The target is the phosphate-specific transport system accessory protein PhoU from Alphaproteobacteria.

Target sequence: MEHIVKSYDAEIRELRSLISRMGGLVEDQLSAAITALSEYDVELAAKVKAGDRQIDDLEIQVENTAVSIFARRAPVADDLREIISSLKMSAVLERAGDYAKNIAKRTIAIAQERPVGFPPTIVQMSELAATMLRDVMDAYVRHNADAAMDVWYRDEQLDNLHNTAYRQLIARMVEMPDHINTWTHLLMIAKNLERIGDQTTNLAEQIYYSVKGTILEDTRPKHDLTSSATSGPDASA

Starting minibinder sequence: DPHEEQDRRDIAEAERLLRRIQARGSSHETDRFAFDSLDTILAGFNRARGNGSPAAEVLLRIMIAFFRAWMKR

This is the structural model for those sequences.
Amino acid sequence: MEHIVKSYDAEIRELRSLISRMGGLVEDQLSAAITALSEYDVELAAKVKAGDRQIDDLEIQVENTAVSIFARRAPVADDLREIISSLKMSAVLERAGDYAKNIAKRTIAIAQERPVGFPPTIVQMSELAATMLRDVMDAYVRHNADAAMDVWYRDEQLDNLHNTAYRQLIARMVEMPDHINTWTHLLMIAKNLERIGDQTTNLAEQIYYSVKGTILEDTRPKHDLTSSATSGPDASA
Amino acid sequence: DPHEEQDRRDIAEAERLLRRIQARGSSHETDRFAFDSLDTILAGFNRARGNGSPAAEVLLRIMIAFFRAWMKR
Repeated sequence: MEHIVKSYDAEIRELRSLISRMGGLVEDQLSAAITALSEYDVELAAKVKAGDRQIDDLEIQVENTAVSIFARRAPVADDLREIISSLKMSAVLERAGDYAKNIAKRTIAIAQERPVGFPPTIVQMSELAATMLRDVMDAYVRHNADAAMDVWYRDEQLDNLHNTAYRQLIARMVEMPDHINTWTHLLMIAKNLERIGDQTTNLAEQIYYSVKGTILEDTRPKHDLTSSATSGPDASA
Repeated sequence: DPHEEQDRRDIAEAERLLRRIQARGSSHETDRFAFDSLDTILAGFNRARGNGSPAAEVLLRIMIAFFRAWMKR
């Protein structure tokens, strides 16, 4: 009996399922980290800080699935783009999860002191980062390059909020040193939120590449605070 | 004096960490280094402040310089 070539569609659907599951877990981690911060919920923060081994395991599964596809057959151009984008997206999602875990770590440190209010800018950054992540994953599921671009443009707003939070918190470190632990950890939380925004723009770039077959040119200002989005090679896959 | 010796070590470590963040590029590994470094500097600041040491002001200035260097990344 002649050899029957198996369909790529099932294997590509598996890669996308793994990425969608990773995205959902990272969204849950970020949402839980933000809730723990707003409520000073040490128990919730401890769960988020412990991490989610499933995120790391899913990253490994994406890699193994990609290797398995390459070992069995040579992918065509469209499938090659999907495989490459999935590998890059899994790494980006794992990094976003790590930043969410660090937010929880910092929340536990803050909660060891008497609660003190924090700038509304932190709340604004938290809400924006969470909506950017949700919207970019929705764009991924729907193969919607235009929706991915909408998220990509919102990074400037998050960067502006971060600059504002930086100035406010440095001033508080000087003016109110009795709460220095809170101000220092909030500065680190603001950086984690900015970095999560950077990861969502990297995801948006990969979605755009996967859908359009062309690389999204990064025209954003270079004063961005060391974001991986300014390192064009990651964006130009 | 034990407090003065600890303060000297804390300041020297904070200055070393500041030089290292100033020399590093942007990466996820740089962020991990920065988070750990700031924990170390903050602990030194709290020790010095708890003892009423003038080293607390020095450590605060180093911590602010560290944030300034890292935020440019």

All structures and effects described here are computed predictions, and none has been confirmed by experiment.

What happens on changing the binder's phenylalanine 35 to methionine? The phenylalanine sits in helix 2, against the target's Tyr99, Asn102, Met188 and Asn192.

The substitution is predicted to stabilize the complex greatly, and this variant becomes the parent sequence, the best design so far and the basis for the next trial. Met35 keeps only the target's Asn102 and Met188. Elsewhere, binder Trp70 gains contact with target Met188, while binder Met71 leaves target Lys191. A flexible nonpolar chain may fit this site more comfortably than a rigid ring.

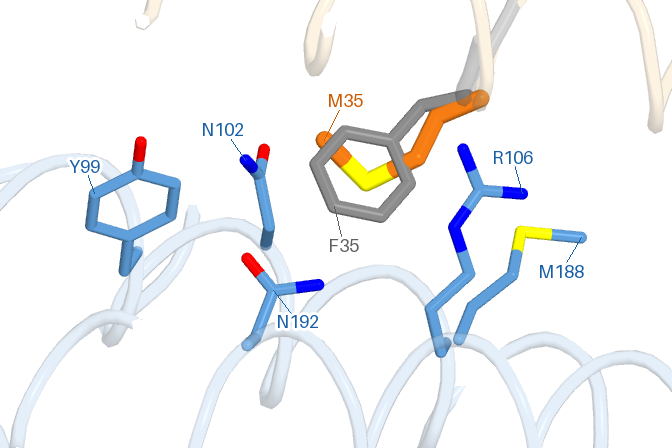
Phenylalanine 35 to methionine, with the old side chain gray, the new one orange, and target Tyr99, Asn102, Met188 and Asn192 blue. In every panel, a dashed line is a polar contact in that particular model; the description keeps to bonds found in a majority of the models.

How does the binder fare on changing aspartate 39 to serine and leucine 60 to glutamate? Asp39, in helix 2, forms a salt bridge with the target's Arg106, and Leu60, in helix 3, rests on the target's Met173.

This pair is computed to be strongly unfavorable and is dropped. The variant cannot be placed reliably on the target, so its contacts are unknown. Either removing the salt bridge or putting a charge beside a nonpolar surface could be responsible.

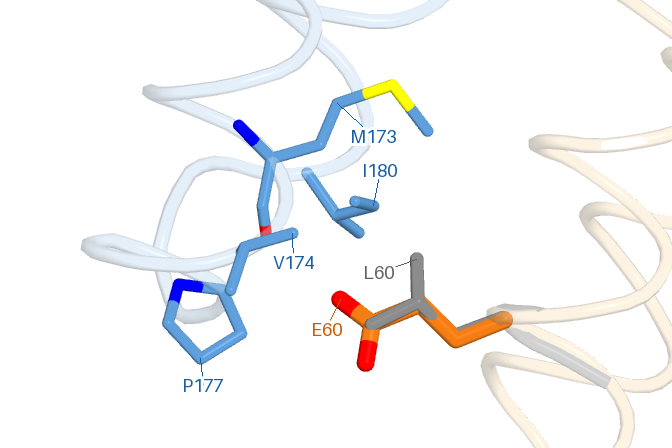
Leucine 60 to glutamate, with the variant overlaid on the earlier pose near target Met173 and Ile180.

What if leucine 60 to glutamate is paired with arginine 32 to histidine? Binder Leu60 touches target Met173, while Arg32, in the binder's helix 2, makes a salt bridge with target Asp98.

Together they are predicted to be beneficial, and both enter the parent sequence. His32 hydrogen-bonds to target Asp98, and Glu60 lies against target Ile180. Binder Met71 regains target Lys191, while binder Leu42 and Phe67 lose target Ile180 and Met173, respectively. Neither substitution can be credited alone. Because Glu60 is acceptable here, however, the loss of Asp39 looks the likelier problem in the previous trial.

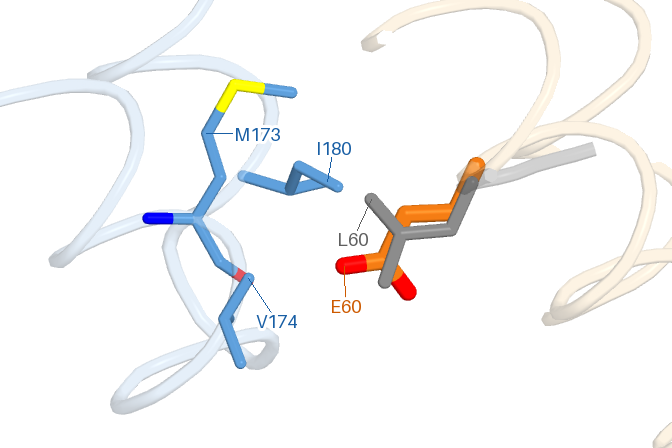
Leucine 60 to glutamate, beside target Met173, Val174 and Ile180.

What follows from returning methionine 35 to phenylalanine in this background? The binder's methionine touches Asn102 and Met188 of the target.

The reversal is predicted to destabilize the complex, so Met35 stays. The ring keeps both contacts and adds target Asn192, and binder Asp39 gains a salt bridge with target Lys105. As in the first trial, the design with the wider reach at position 35 does worse, which suggests that fit matters more here.

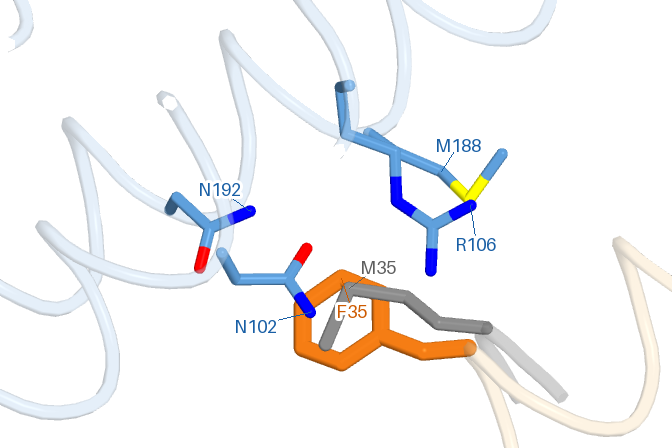
Methionine 35 to phenylalanine, among target Asn102, Arg106, Met188 and Asn192.

What is the effect of arginine 24 to serine together with histidine 28 to tyrosine? The binder's Arg24 lies in a loop with no lasting target contact. Its His28, in helix 2, nestles against the target's Arg95, Asp98 and Tyr99, hydrogen-bonding to the last two.

The combination is predicted to be neutral, and the parent sequence is unchanged. Ser24 also finds no steady partner. Tyr28 touches the same target residues and keeps the hydrogen bond to Asp98 but not to Tyr99, while binder Asp39 picks up a salt bridge with target Lys105. One polar ring can apparently stand in for the other.

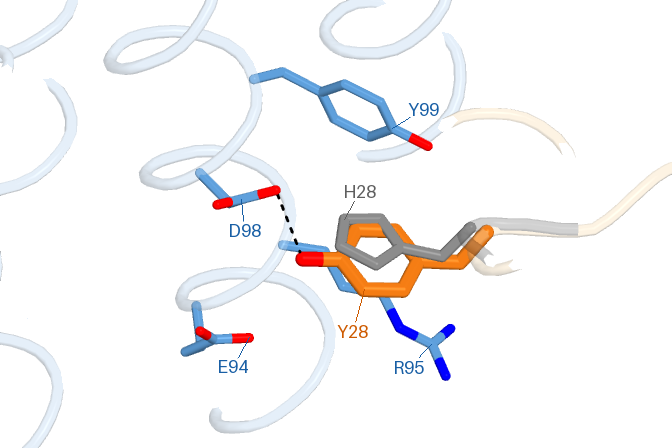
Histidine 28 to tyrosine, with target Arg95, Asp98 and Tyr99.

How does the complex respond to methionine 35 to arginine plus leucine 42 to tyrosine? Both positions are in the binder's helix 2, where Met35 meets target Asn102 and Met188, and Leu42 meets target Asn181, Thr184 and His185.

A large destabilization is predicted, and neither substitution is kept. No dependable binding arrangement emerges from which to read contacts. A charge at position 35 or a bulky ring at position 42 might disturb the packing, but the trial cannot separate them.

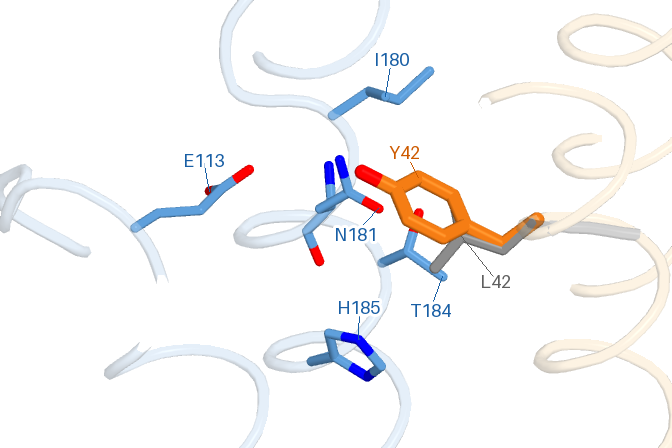
Leucine 42 to tyrosine, with the variant overlaid on the earlier pose near target Asn181, Thr184 and His185.

What comes of changing methionine 63 to serine? This residue of the binder's helix 3 lies against the target's Met173 and Ile180.

The substitution is predicted to be highly deleterious, so Met63 remains. Serine only grazes those two residues. Binder Arg49 also loses its hydrogen bond to the backbone of target Pro177, and binder Ile64 loses target Ile170. A short polar side chain probably leaves this hydrophobic patch uncovered and loosens the surrounding interface.

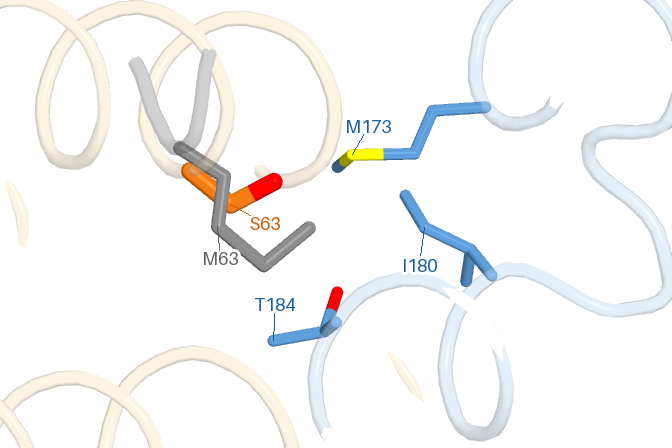
Methionine 63 to serine, facing target Met173, Ile180 and Thr184.

What about methionine 35 to tryptophan with leucine 42 to glutamate? In the parent sequence, Met35 contacts target Asn102 and Met188, and Leu42 contacts target Asn181, Thr184 and His185.

The result is computed to be very unfavorable, and the pair is discarded. Trp35 spreads over the target's Asp98, Tyr99, Asn102 and Asn192 but leaves Met188. Glu42 touches target Asn181 and hydrogen-bonds to target His185, yet sits near target Glu113. Binder Asp39 gains a salt bridge with target Lys105, and binder Met71 loses target Lys191. Repulsion between the glutamates and an oversized ring are both plausible causes.

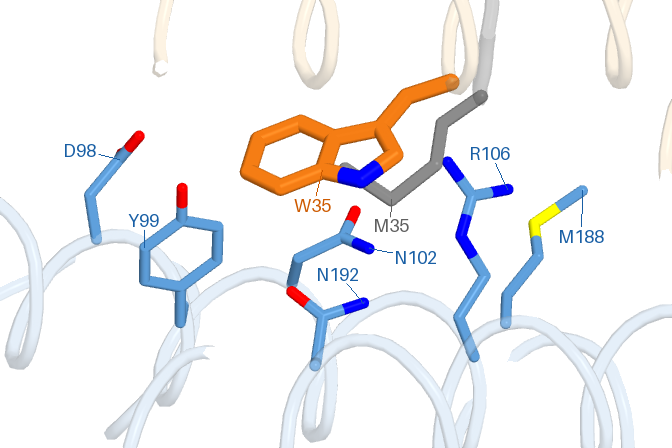
Methionine 35 to tryptophan, with target Asp98, Tyr99, Asn102, Met188 and Asn192.

What does histidine 28 to glutamine do? The binder's histidine rests on the target's Arg95, Asp98 and Tyr99, with hydrogen bonds to the latter two.

Essentially no change in stability is predicted, and the parent sequence keeps His28. Gln28 touches target Arg95 and hydrogen-bonds to target Asp98, giving up target Tyr99. All three side chains seen here share those first two interactions, so a ring seems dispensable.

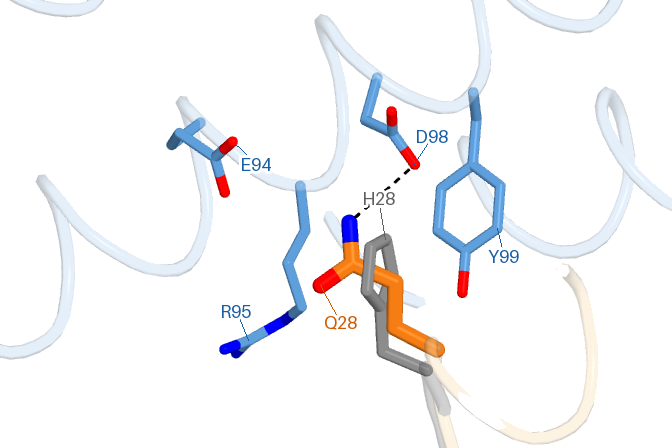
Histidine 28 to glutamine, near target Arg95, Asp98 and Tyr99.

Where do glycine 25 to tyrosine and leucine 42 to arginine take the design? Gly25 is in a binder loop without a steady partner, whereas Leu42 sits against the target's Asn181, Thr184 and His185.

They are predicted to destabilize the complex severely and are not carried forward. Tyr25 makes no lasting contact. Arg42 hydrogen-bonds to target Asn181 and still touches target Thr184, but approaches the target's positive Arg106. Binder Ser26 gains a hydrogen bond to target Arg195, binder Glu60 loses target Ile180, and binder Phe67 trades target Met188 for Met173. With target Arg106 and Glu113 both nearby, either charge may be repelled at position 42, although no substitution there has been tested alone.

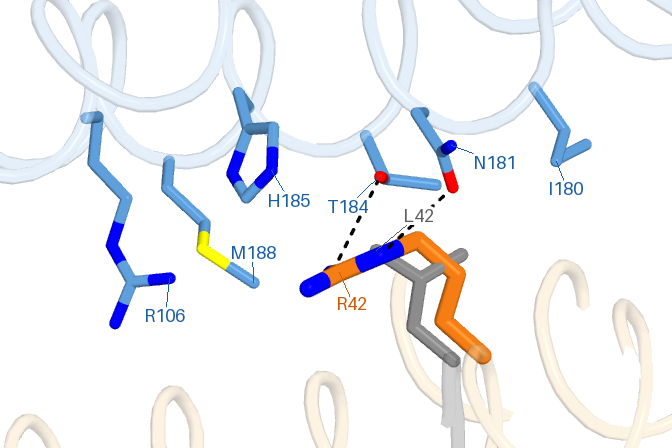
Leucine 42 to arginine, with target Arg106, Asn181, Thr184 and His185.

What is the consequence of aspartate 31 to alanine? From the binder's helix 2, Asp31 lies against the target's Tyr99 and Arg195, forming a hydrogen bond with the first and a salt bridge with the second.

This single substitution is computed to be strongly unfavorable, and Asp31 is retained. The binder no longer has a reliable placement on the target. Alanine can supply neither polar interaction, so the carboxylate probably acts as an anchor.

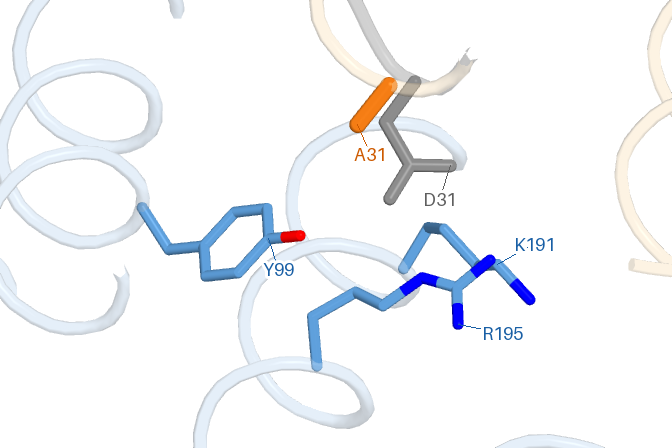
Aspartate 31 to alanine, with target Tyr99, Lys191 and Arg195.

How does leucine 38 to phenylalanine compare with the parent sequence? Leu38, in the binder's helix 2, leans on the target's Met188.

It is predicted to be deleterious, and leucine stays. Phe38 touches the same methionine, so the contacts do not explain the difference. The larger, flatter side chain may simply fit less well.

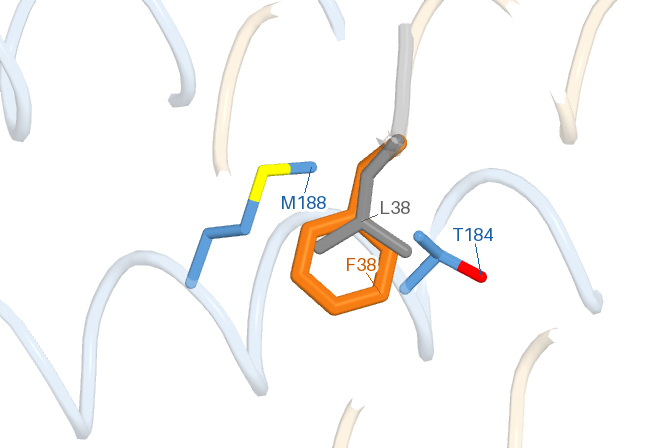
Leucine 38 to phenylalanine, beside target Thr184 and Met188.

What results from arginine 68 to isoleucine? Arg68, in the binder's helix 3, only brushes the target's Tyr166.

The change is computed to be unfavorable and is set aside. Ile68 brushes the same tyrosine, and binder Met71 loses target Lys191. That contact also disappears in the favorable first trial, so it is a poor explanation. Perhaps a nonpolar, beta-branched residue is ill suited to a helical position at the edge of the interface.

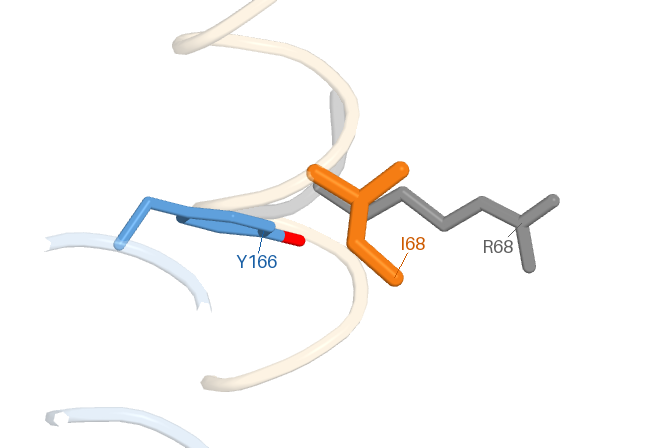
Arginine 68 to isoleucine, near target Tyr166.

What happens with arginine 73 to leucine? Arg73 ends the binder chain in a loop and has no persistent contact with the target.

The substitution is predicted to stabilize the complex, and it joins the parent sequence. The backbone of Leu73 hydrogen-bonds to target Arg195. Binder Trp70 gains a backbone hydrogen bond to target Lys191, while binder Met71 loses contact with that lysine. Since the new bonds use the backbone, the benefit may come from removing a positive charge near two positive target residues, letting the chain end settle closer.

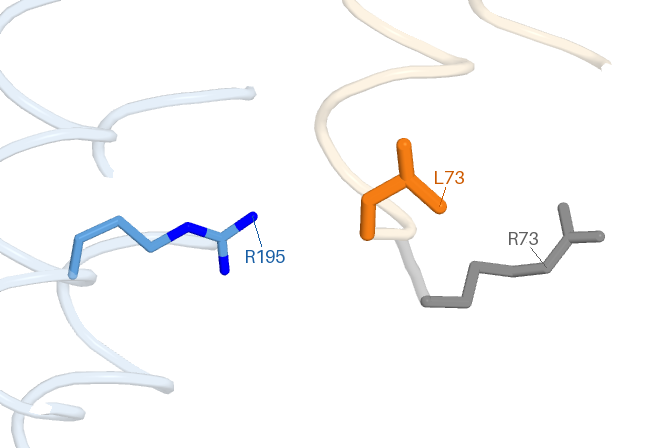
Arginine 73 to leucine, with the old binder overlaid on the new pose near target Arg195.

How does phenylalanine 45 to tyrosine turn out? Phe45, in the binder's helix 2, rests against the target's Ile180.

The predicted effect is neutral, so the parent sequence keeps Phe45. Tyr45 makes the same contact, suggesting that the ring does the work and the hydroxyl adds little.

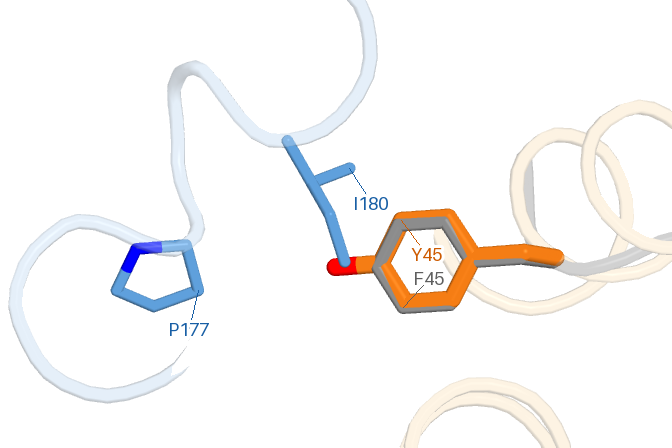
Phenylalanine 45 to tyrosine, beside target Pro177 and Ile180.

What does the design make of arginine 49 to tyrosine? Arg49 reaches from the binder's helix 2 to hydrogen-bond with the backbone of Pro177 in a target loop.

This substitution is predicted to be deleterious, and Arg49 remains. Tyr49 lies against the target's Pro177 and Asp178 and hydrogen-bonds to the aspartate, but the bond to the proline backbone is gone. A long, positive donor probably suits that backbone and its acidic neighbor better.

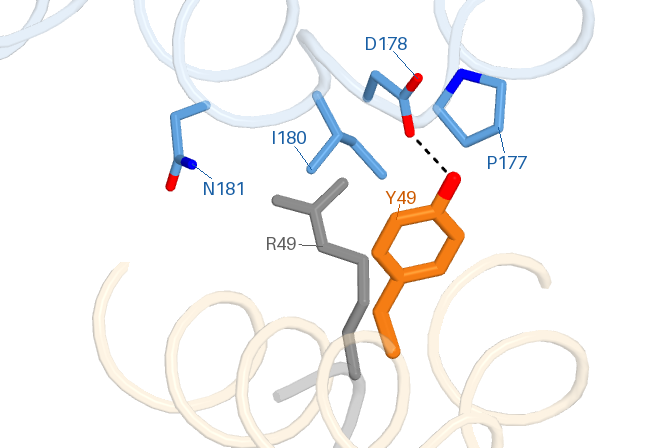
Arginine 49 to tyrosine, with target Pro177, Asp178, Ile180 and Asn181.

What follows from arginine 68 to glutamate? The binder's Arg68 still makes only glancing contact with the target's Tyr166.

The charge reversal is predicted to be neutral and is not adopted. Glu68 touches the tyrosine just as lightly. Given the result with isoleucine, this position seems to prefer a polar, helix-friendly residue of either charge.

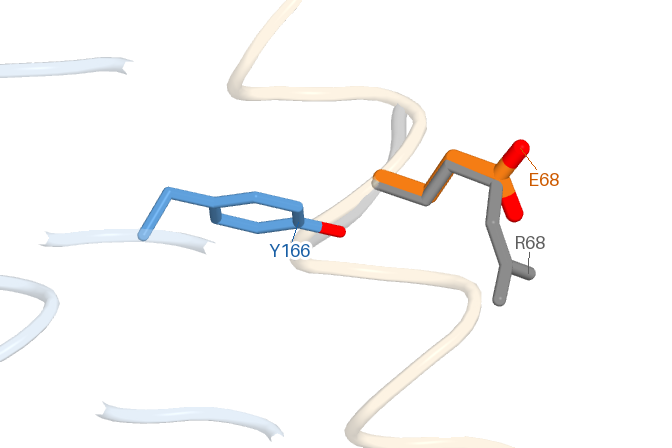
Arginine 68 to glutamate, near target Tyr166.

The best design overall carries phenylalanine 35 to methionine, arginine 32 to histidine, leucine 60 to glutamate and arginine 73 to leucine. It is computed to be far more favorable than the start, and its interface is predicted with confidence.

Final sequence: DPHEEQDRRDIAEAERLLRRIQARGSSHETDHFAMDSLDTILAGFNRARGNGSPAAEVLERIMIAFFRAWMKL

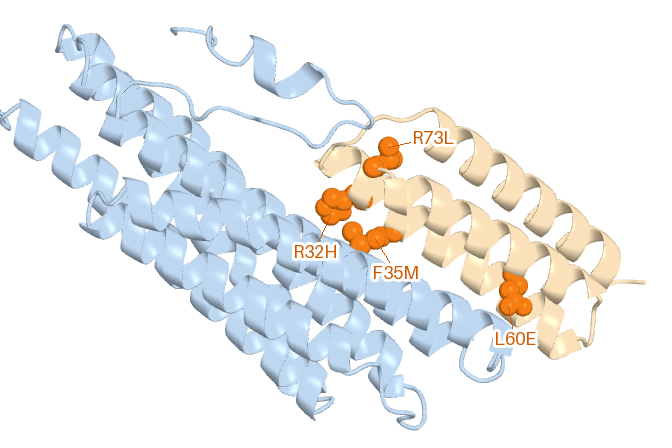
The whole final complex, with the target pale blue, the binder pale orange and the side chains that differ from the start as orange spheres.

Against PhoU, the predictions favor well-fitted nonpolar side chains supported by a few polar anchors. The target's Met188 is best met by methionine at binder position 35 and leucine at 38, and its Met173 and Ile180 by a long hydrophobic residue such as binder Met63. Leucine appears preferable at binder position 42, though that evidence comes only from paired substitutions. The binder's Ile64, Phe67, Trp70 and Met71 extend the packing, but their importance is untested.

Among polar contacts, the predictions most clearly favor binder Asp31 against target Tyr99 and Arg195. They also favor binder Arg49 at the backbone of target Pro177 and, less certainly, binder Asp39 opposite target Arg106. The binder's His32 and Glu60 are supported only as a pair. There is latitude for other hydrogen-bonding residues at binder position 28, for phenylalanine or tyrosine at 45, and for either charge at 68, while leucine is preferred to arginine at 73. The predictions argue against shrinking the binder's Asp31 or Met63, placing aromatic rings at 35 or 38, putting isoleucine at 68 and, probably, bringing charge or bulk to 42.